The starting design was a 69-residue, three-helix minibinder that lay with its first helix across a patch of helices and strands on its target, an ester cyclase from Pseudomonadota.

Target sequence: MLAPSWEDIPLAPGQAAGPEGIKPIIRMLAQAFPDVQIVVHDMIQELGRIAARAEISGTHLCEIFGIAPTGKKVSFRLHEFHVLEDGRLITTWHMEDWFGLFLQLGQFPPQA

Starting binder sequence: DSSSDEASLIISLLFLLFAIYIKRGDDGDQTLDDVKKILERSMPKFADRFTDSQIMKAYKAAKDFLKDD

Predicted structure:
Amino acid sequence: MLAPSWEDIPLAPGQAAGPEGIKPIIRMLAQAFPDVQIVVHDMIQELGRIAARAEISGTHLCEIFGIAPTGKKVSFRLHEFHVLEDGRLITTWHMEDWFGLFLQLGQFPPQA
Amino acid sequence: DSSSDEASLIISLLFLLFAIYIKRGDDGDQTLDDVKKILERSMPKFADRFTDSQIMKAYKAAKDFLKDD
């Protein structure tokens, strides 16, 4: 339940602001990882705020971030901080371990 | 009474999780049991914090959010 003014911070390159902007991001994840799973390992709540410690996993079967499908099973961390007002999310700060993902996909560092 | 505020926060997190699973390929009507299996997989330590009503409210909101996408 996203407020119309909901802010996703940061926005990905080309992501539109607001609730409509997250829909292509959801499609990208679901396309690249058709077996995507998200596990919330821990969360802390206080005064209309949630901090969540989570993990995304799946099998890399379609292009994501310009990387051709590798067929590899991957797992990477997602940390989120949400702010709620009037029963709806108004702000989400998020951080994904994209470096860990790229390492698993064999993209960094180059082999000697 | 703070439990009501906690429930509202958690329901909003469920909304985002369910949206990803729906777009993944679960675009048909799901039973309560199907949705609860998703919740138990995604939040094993916190799945018992929600009533059946809260779970289905969050899932329905996620479906409505995505229905034109």

On helix 1, L9, L13, L16 and I20 covered nonpolar target residues including I26, I38, I50 and L89, while R24 hydrogen-bonded to the backbone of target V36. The end of helix 2 and the following loop ran beside the target strand from V40 to M43, and F65 on helix 3 lay against target L2, P19, I22 and K23. All structures and effects on binding described here were predicted by a model, and none was measured in the laboratory.

Each round mutated the parent, the best design up to that point, which was replaced only when a variant came out ahead. Residues belong to the binder unless marked as the target's.

Round 1 made E6->D + A19->F + F65->E. E6 and A19 had only grazed target Q45 and I26, respectively, whereas F65 had covered the patch around target I22. The variant came out behind in the prediction. E65 kept only a backbone hydrogen bond to target K23, D6 and F19 found no steady partner, and the binder shifted. Replacing a ring with a charge on a largely nonpolar patch was a likely cost.

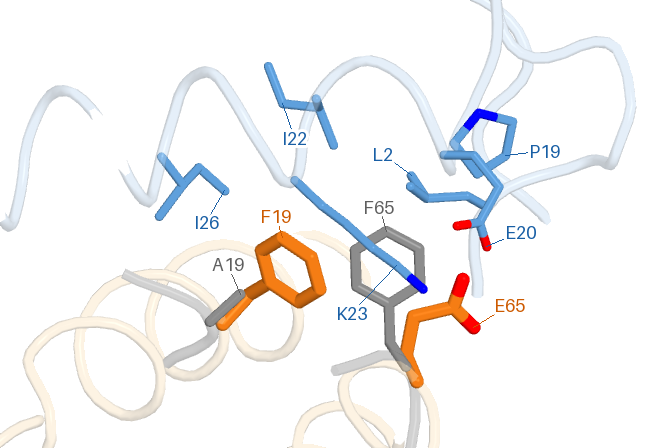
F65->E and A19->F, with old side chains in gray, new ones in orange, and target residues including L2, P19, I22 and I26 in blue. These views use one predicted model apiece and draw its polar contacts as dashes; the description keeps to bonds found in a majority of the models.

Round 2 introduced S8->D + L9->A + I10->Q. S8 had brushed target L84, L9 had lain against target G48, R49, I50 and L84, and I10 had met target Q45. The prediction was about level with the parent. D8 reached target G87, A9 retained target I50 and L84, and Q10 touched target M43 and hydrogen-bonded to target Q45, perhaps offsetting the smaller reach of alanine.

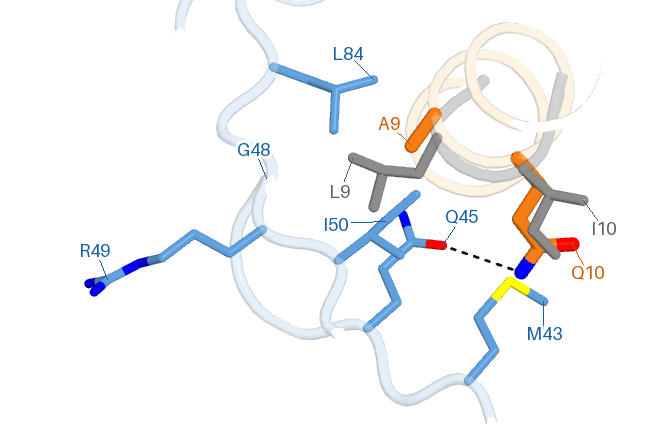
L9->A and I10->Q beside target M43, Q45, I50 and L84.

Round 3 combined L9->F + K45->Q + F46->W. L9 had occupied the surface around target I50, K45 had skimmed target H41, and F46 had rested on target D42 and M43. The calculation showed no clear preference. F9 kept most of the leucine's contacts, Q45 hydrogen-bonded to the backbone of target H41, and W46 touched only target M43. Position 9 appeared tolerant of different nonpolar sizes.

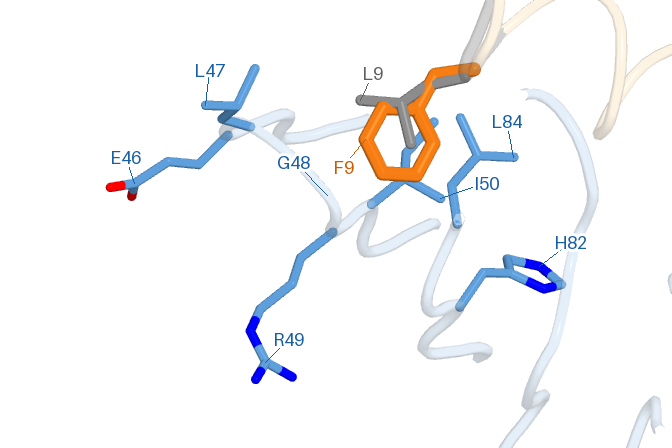
L9->F with target G48, R49, I50 and L84.

Round 4 tested S12->F + R24->Y on helix 1. S12 had touched target L89, and R24 had lain against target A30 while bonding to the backbone of target V36. The pair was disfavored by the calculation. Neither ring made steady contact, and the binder adopted a different pose. Crowding at position 12 or loss of the arginine's hydrogen bond could have been responsible.

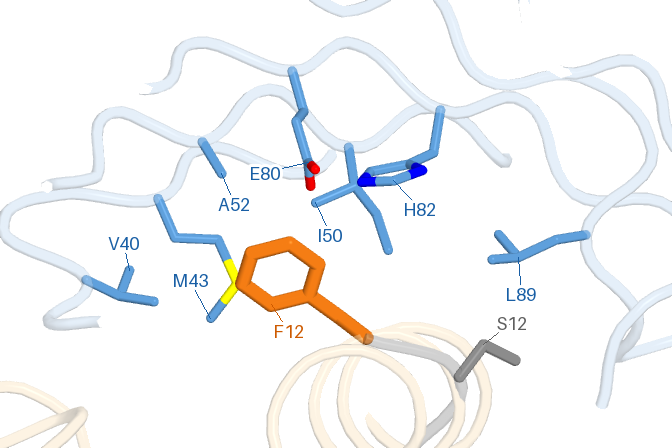
S12->F with target I50, H82 and L89.

Round 5 made I11->P + I20->L + R41->N. I11 had contacted target M1, I20 target I26 and I38, and R41, on helix 2, target Q37. The variant roughly tied with the parent in the prediction. L20 kept both partners and added target V36, while P11 lost contact and N41 made very little. The original contacts at positions 11 and 41 probably contributed little.

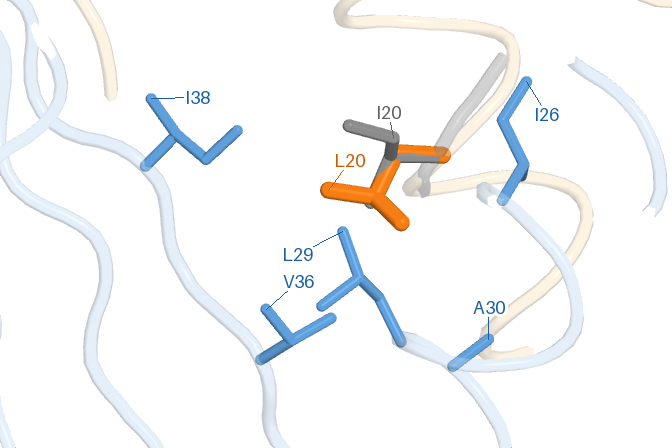
I20->L among target I26, V36 and I38.

Round 6 altered the C-terminal end with F65->D + L66->E + D69->F. F65 had covered the patch around target I22, L66 had grazed target K23, and D69 had touched that lysine and formed a salt bridge with target R27. The calculation disfavored the set. D65 and E66 had no steady contacts, and F69 met only target K23. Losing both the ring at 65 and the charge pair probably mattered.

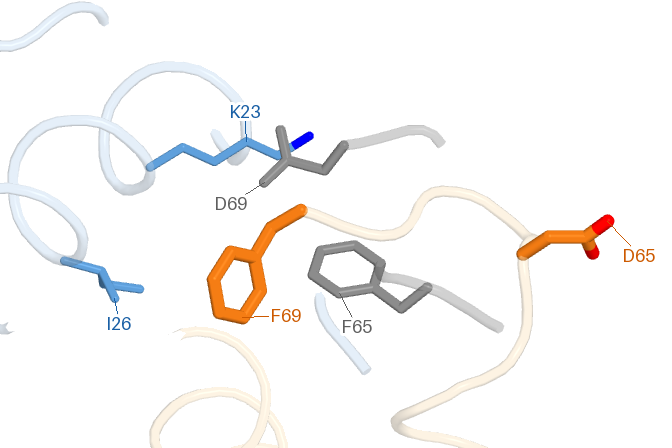
F65->D and D69->F near target K23 and I26, with the old binder overlaid on the new pose.

Round 7 placed F46->Y + F50->L in the loop after helix 2. F46 had rested on target D42 and M43, and F50 had no lasting target contact. This variant came out ahead in the prediction and became the parent. Y46 preserved the ring contacts and added a hydrogen bond to the backbone of target M43, while K45 gained a salt bridge with target D42. The hydroxyl plausibly secured the loop against the strand, although L50, still off the interface, may have contributed indirectly.

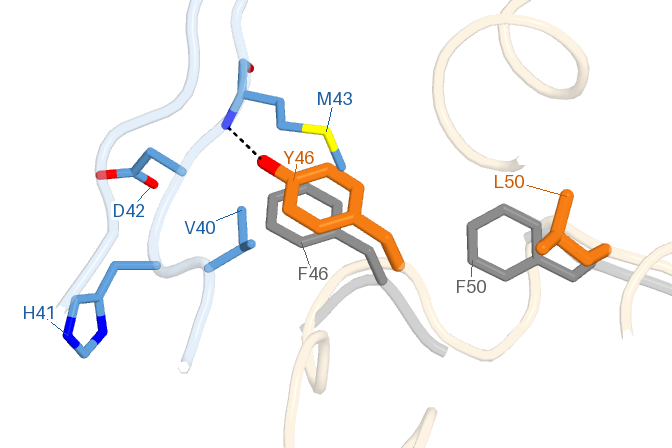
F46->Y and F50->L with the target strand from V40 to M43.

Round 8 introduced L13->F + L16->T + Y21->E along helix 1. In the new parent, L13 touched target M43 and H82, L16 met target L2, and Y21 lay on target Q37 and hydrogen-bonded to the backbone of target I38. The prediction put the variant behind. F13 reached target V40, A52 and H82, but T16 lost steady contact and E21 only brushed target V36. The two polar replacements probably suited this face poorly.

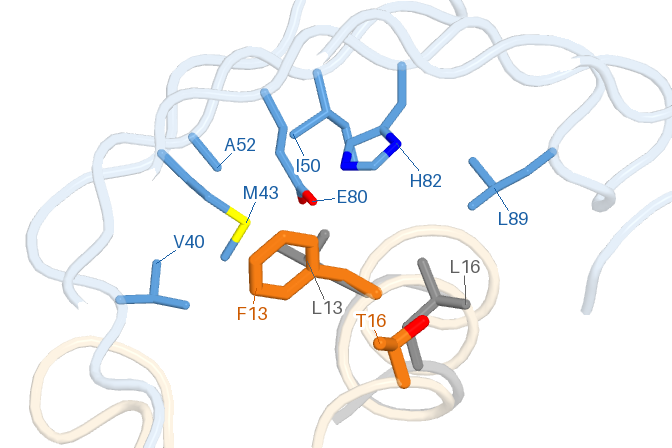
L13->F and L16->T with target V40, A52, H82 and L89.

Round 9 tried E6->I + L16->Y + Y46->F. E6 had hydrogen-bonded to target Q45, L16 had touched target L2, and Y46 had bonded to the backbone of target M43. The combination was disfavored by the calculation. Y16 met target W6 and L89, while I6 and F46 stayed in contact without their hydrogen bonds, a plausible source of the setback.

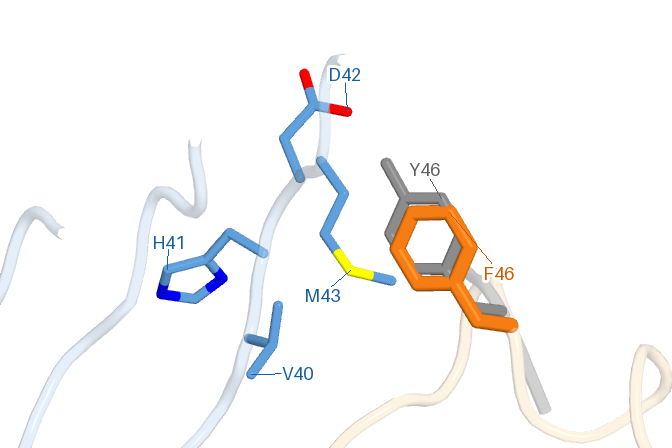
Y46->F beside target D42 and M43.

Round 10 paired L16->F + A61->V, at positions that had touched target L2 and M1, respectively. The predicted standing was essentially unchanged. F16 spread across target L2, W6 and L89, and V61 stayed on target M1, but S12 lost a hydrogen bond to that methionine's backbone. There seemed to be room for larger nonpolar groups, without a net benefit.

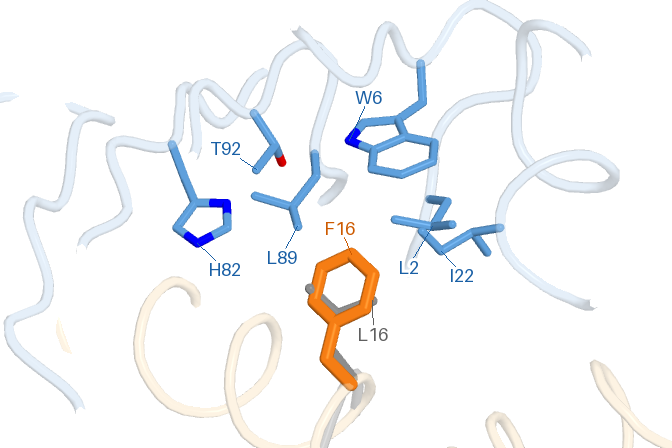
L16->F among target L2, W6 and L89.

Round 11 made S12->L + R24->N. S12 had touched target L89 and bonded to the backbone of target M1, while R24 had engaged target A30 and V36. The variant fell behind in the prediction. L12 contacted target M1, L84, R88 and L89, and N24 bonded to the backbone of target P34 instead of V36. L9 and L16 both lost contacts, suggesting that helix 1 sat less snugly.

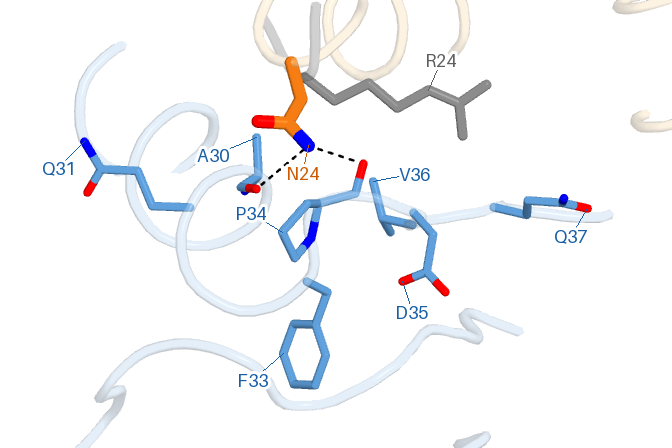
R24->N near target A30, P34 and V36.

Round 12 combined R24->N + Y46->F, replacing residues that had hydrogen-bonded to the target backbone at V36 and M43. The calculation favored the parent. N24 had no steady partner, and F46 kept its ring contacts without the hydrogen bond. Both lost bonds may have counted, though their effects could not be separated.

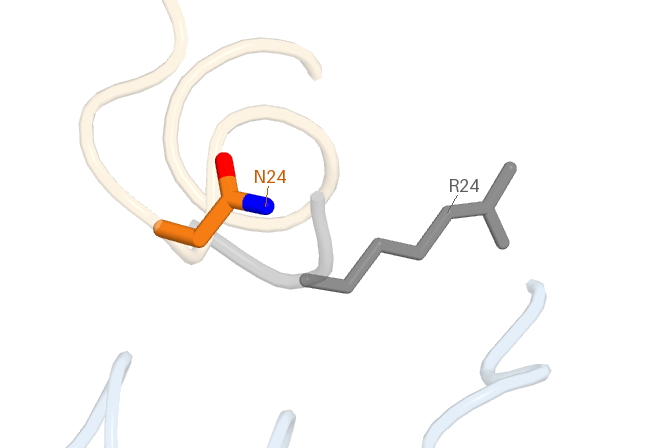
R24->N with the old binder overlaid on the new pose and no target residue near enough to draw.

Round 13 tested R24->N + K57->E. R24 had reached target A30 and V36, and K57, on helix 3, had leaned on target M1. This pair came out behind in the prediction. N24 bonded to the backbone of target P34, E57 scarcely met target M1, and D69 lost its salt bridge. Across these rounds, asparagine appeared too short to reproduce the arginine's link to target V36.

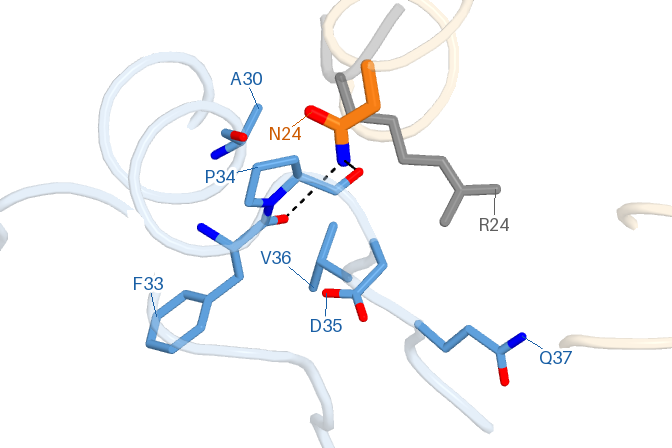
R24->N with target A30, P34, D35 and V36.

Round 14 introduced E6->F + S8->F + R24->Y. E6 had bonded to target Q45, S8 had skimmed target L84, and R24 had bonded to the backbone of target V36. The calculation disfavored the variant. F6 lay on target M43 and Q45, and F8 on target L84 and G87, but Y24 made no lasting contact. The added nonpolar surface apparently did not compensate for the lost hydrogen bonds.

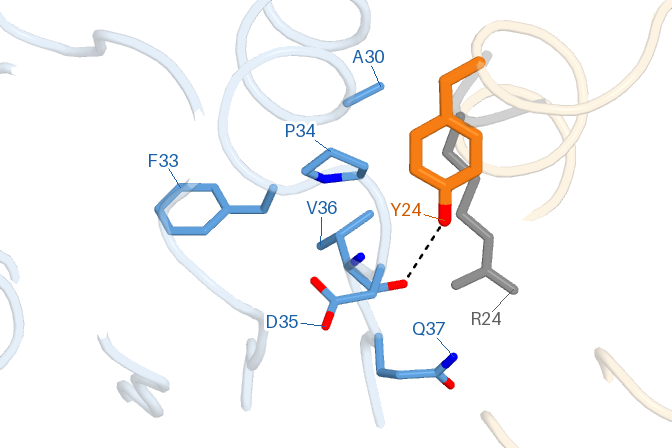
R24->Y with target A30, P34 and V36.

Round 15 made R41->I + F65->Y + D69->L. R41 had hydrogen-bonded to target Q37, F65 had covered the patch around target I22, and D69 had paired with target R27. The prediction placed the parent ahead. I41 hardly reached the target, Y65 bonded to the backbone of target P19 but left target I22, and L69 touched target K23 and R27 with no salt bridge. Any of these losses might have outweighed the new bond.

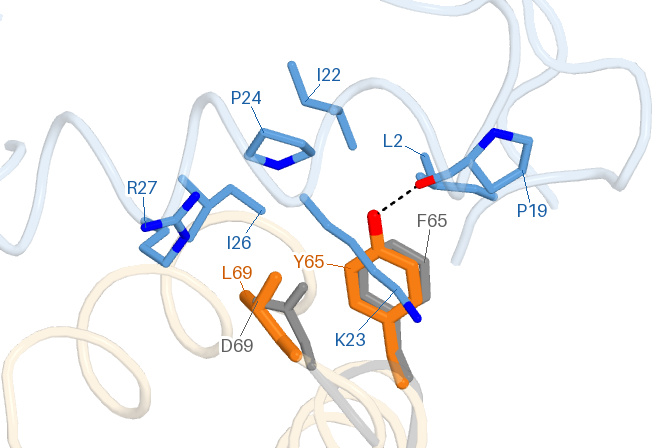
F65->Y and D69->L beside target P19, I22, K23 and R27.

Round 16 tried I20->V + P44->E + K45->N. I20 had contacted target I26, P44 had brushed target V39 and V40, and K45 had formed a salt bridge with target D42. The set was disfavored by the calculation. V20 touched target I26, V36 and I38, but E44 had no steady contact and N45 only grazed target H41. Making the loop more negative near target D42 was a likely penalty.

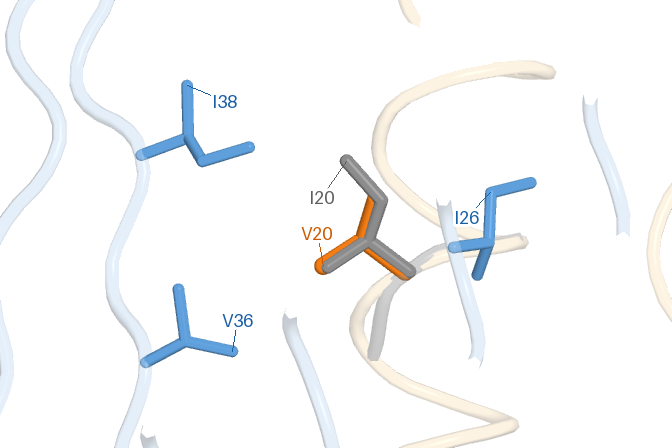
I20->V among target I26, V36 and I38.

Round 17 combined K23->I + A58->Q. The binder's K23 had stretched along target I26, R27 and A30, and A58 had lightly touched target M1. The variant came out behind in the prediction. I23 kept target I26 and R27 but missed target A30, Q58 remained marginal, and S12 lost its hydrogen bond to target M1. These small changes did not clearly explain the result.

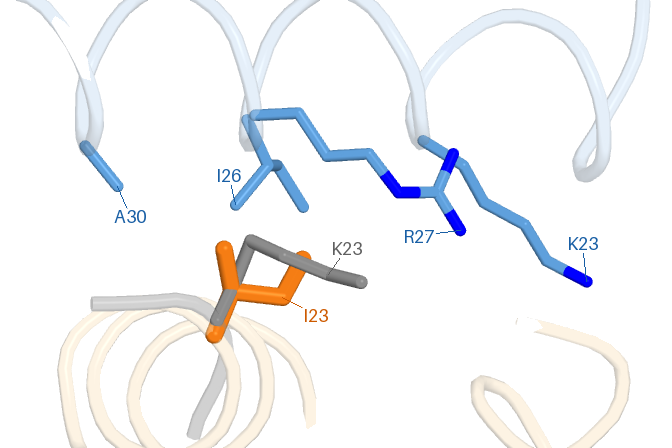
Binder K23->I opposite target K23, I26, R27 and A30.

Round 18 tested E6->R + K45->V + D69->N. E6 had hydrogen-bonded to target Q45, while K45 and D69 had paired with target D42 and R27, respectively. The calculation disfavored these mutations. R6 touched target Q45 without bonding, V45 skimmed target H41, and N69 touched target K23 and made a backbone hydrogen bond to target R27. Both salt bridges were gone, suggesting that matched charges mattered.

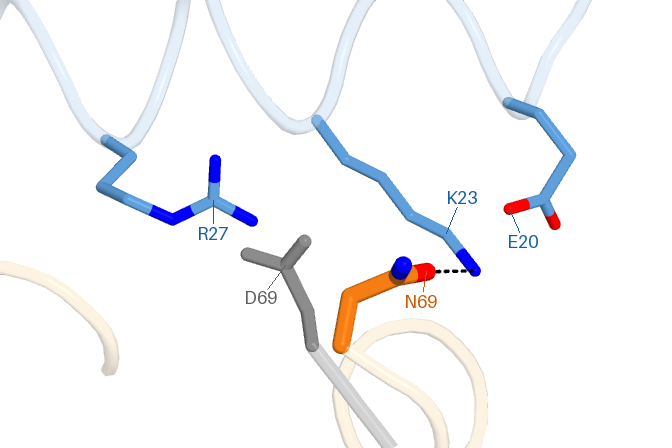
D69->N near target E20, K23 and R27.

Round 19 made I11->M + F15->Y + L39->A. I11 had touched target M1, F15 had rested on target M1 and L2, and L39, on helix 2, had no steady target contact. The variant was favored by the calculation and became the parent. Y15 kept the same partners, while M11 and A39 had none. Elsewhere, L13 gained target I50, I20 gained target I38, and R24 added a hydrogen bond to the backbone of target D35. Contacts at the mutated positions did not explain the gain, which may have reflected a subtle reseating of helix 1.

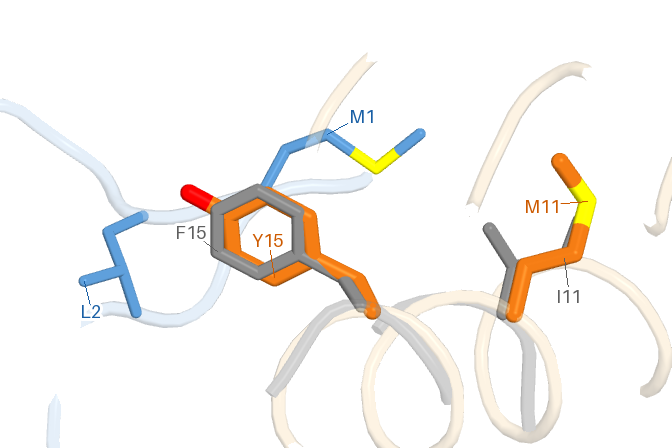
F15->Y and I11->M with target M1 and L2.

The round 19 variant was the best overall, carrying I11->M + F15->Y + L39->A + F46->Y + F50->L. It came out far ahead of the starting design in the prediction, and its interface was modelled with confidence.

Final binder sequence: DSSSDEASLIMSLLYLLFAIYIKRGDDGDQTLDDVKKIAERSMPKYADRLTDSQIMKAYKAAKDFLKDD

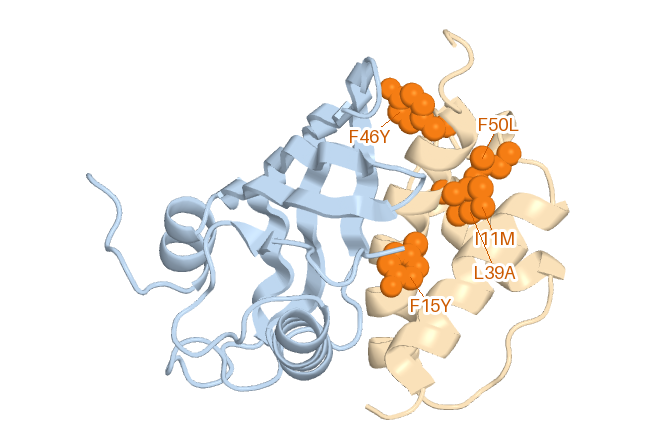
The final complex, with the target in pale blue, the binder in pale orange, and side chains that differ from the start as orange spheres.

Because mutations always came in groups, preferences at single positions remained inferences. The predictions favored a nonpolar face on helix 1, with L9, L13, L16, L17 and I20 covering the target surface from I50 and L89 to I26 and I38. Rings completed this contact, with Y15 on target M1 and L2 and F65 on the patch around target I22. Some changes in nonpolar size were tolerated at positions 9, 16 and 20.

Around that face, the predictions favored side chains able to hydrogen-bond to the target backbone: a long arginine at 24 for target D35 and V36, and tyrosine at 46 for target M43, near the backbone pairing of S42 with target V40. They also favored complementary charges, with K45 facing target D42 and D69 facing target R27. The changes to avoid, as judged by the calculation, were bulky residues at 12, acidic residues at 65, asparagine or tyrosine in place of R24, removal of the Y46 hydroxyl, and loss of either salt bridge.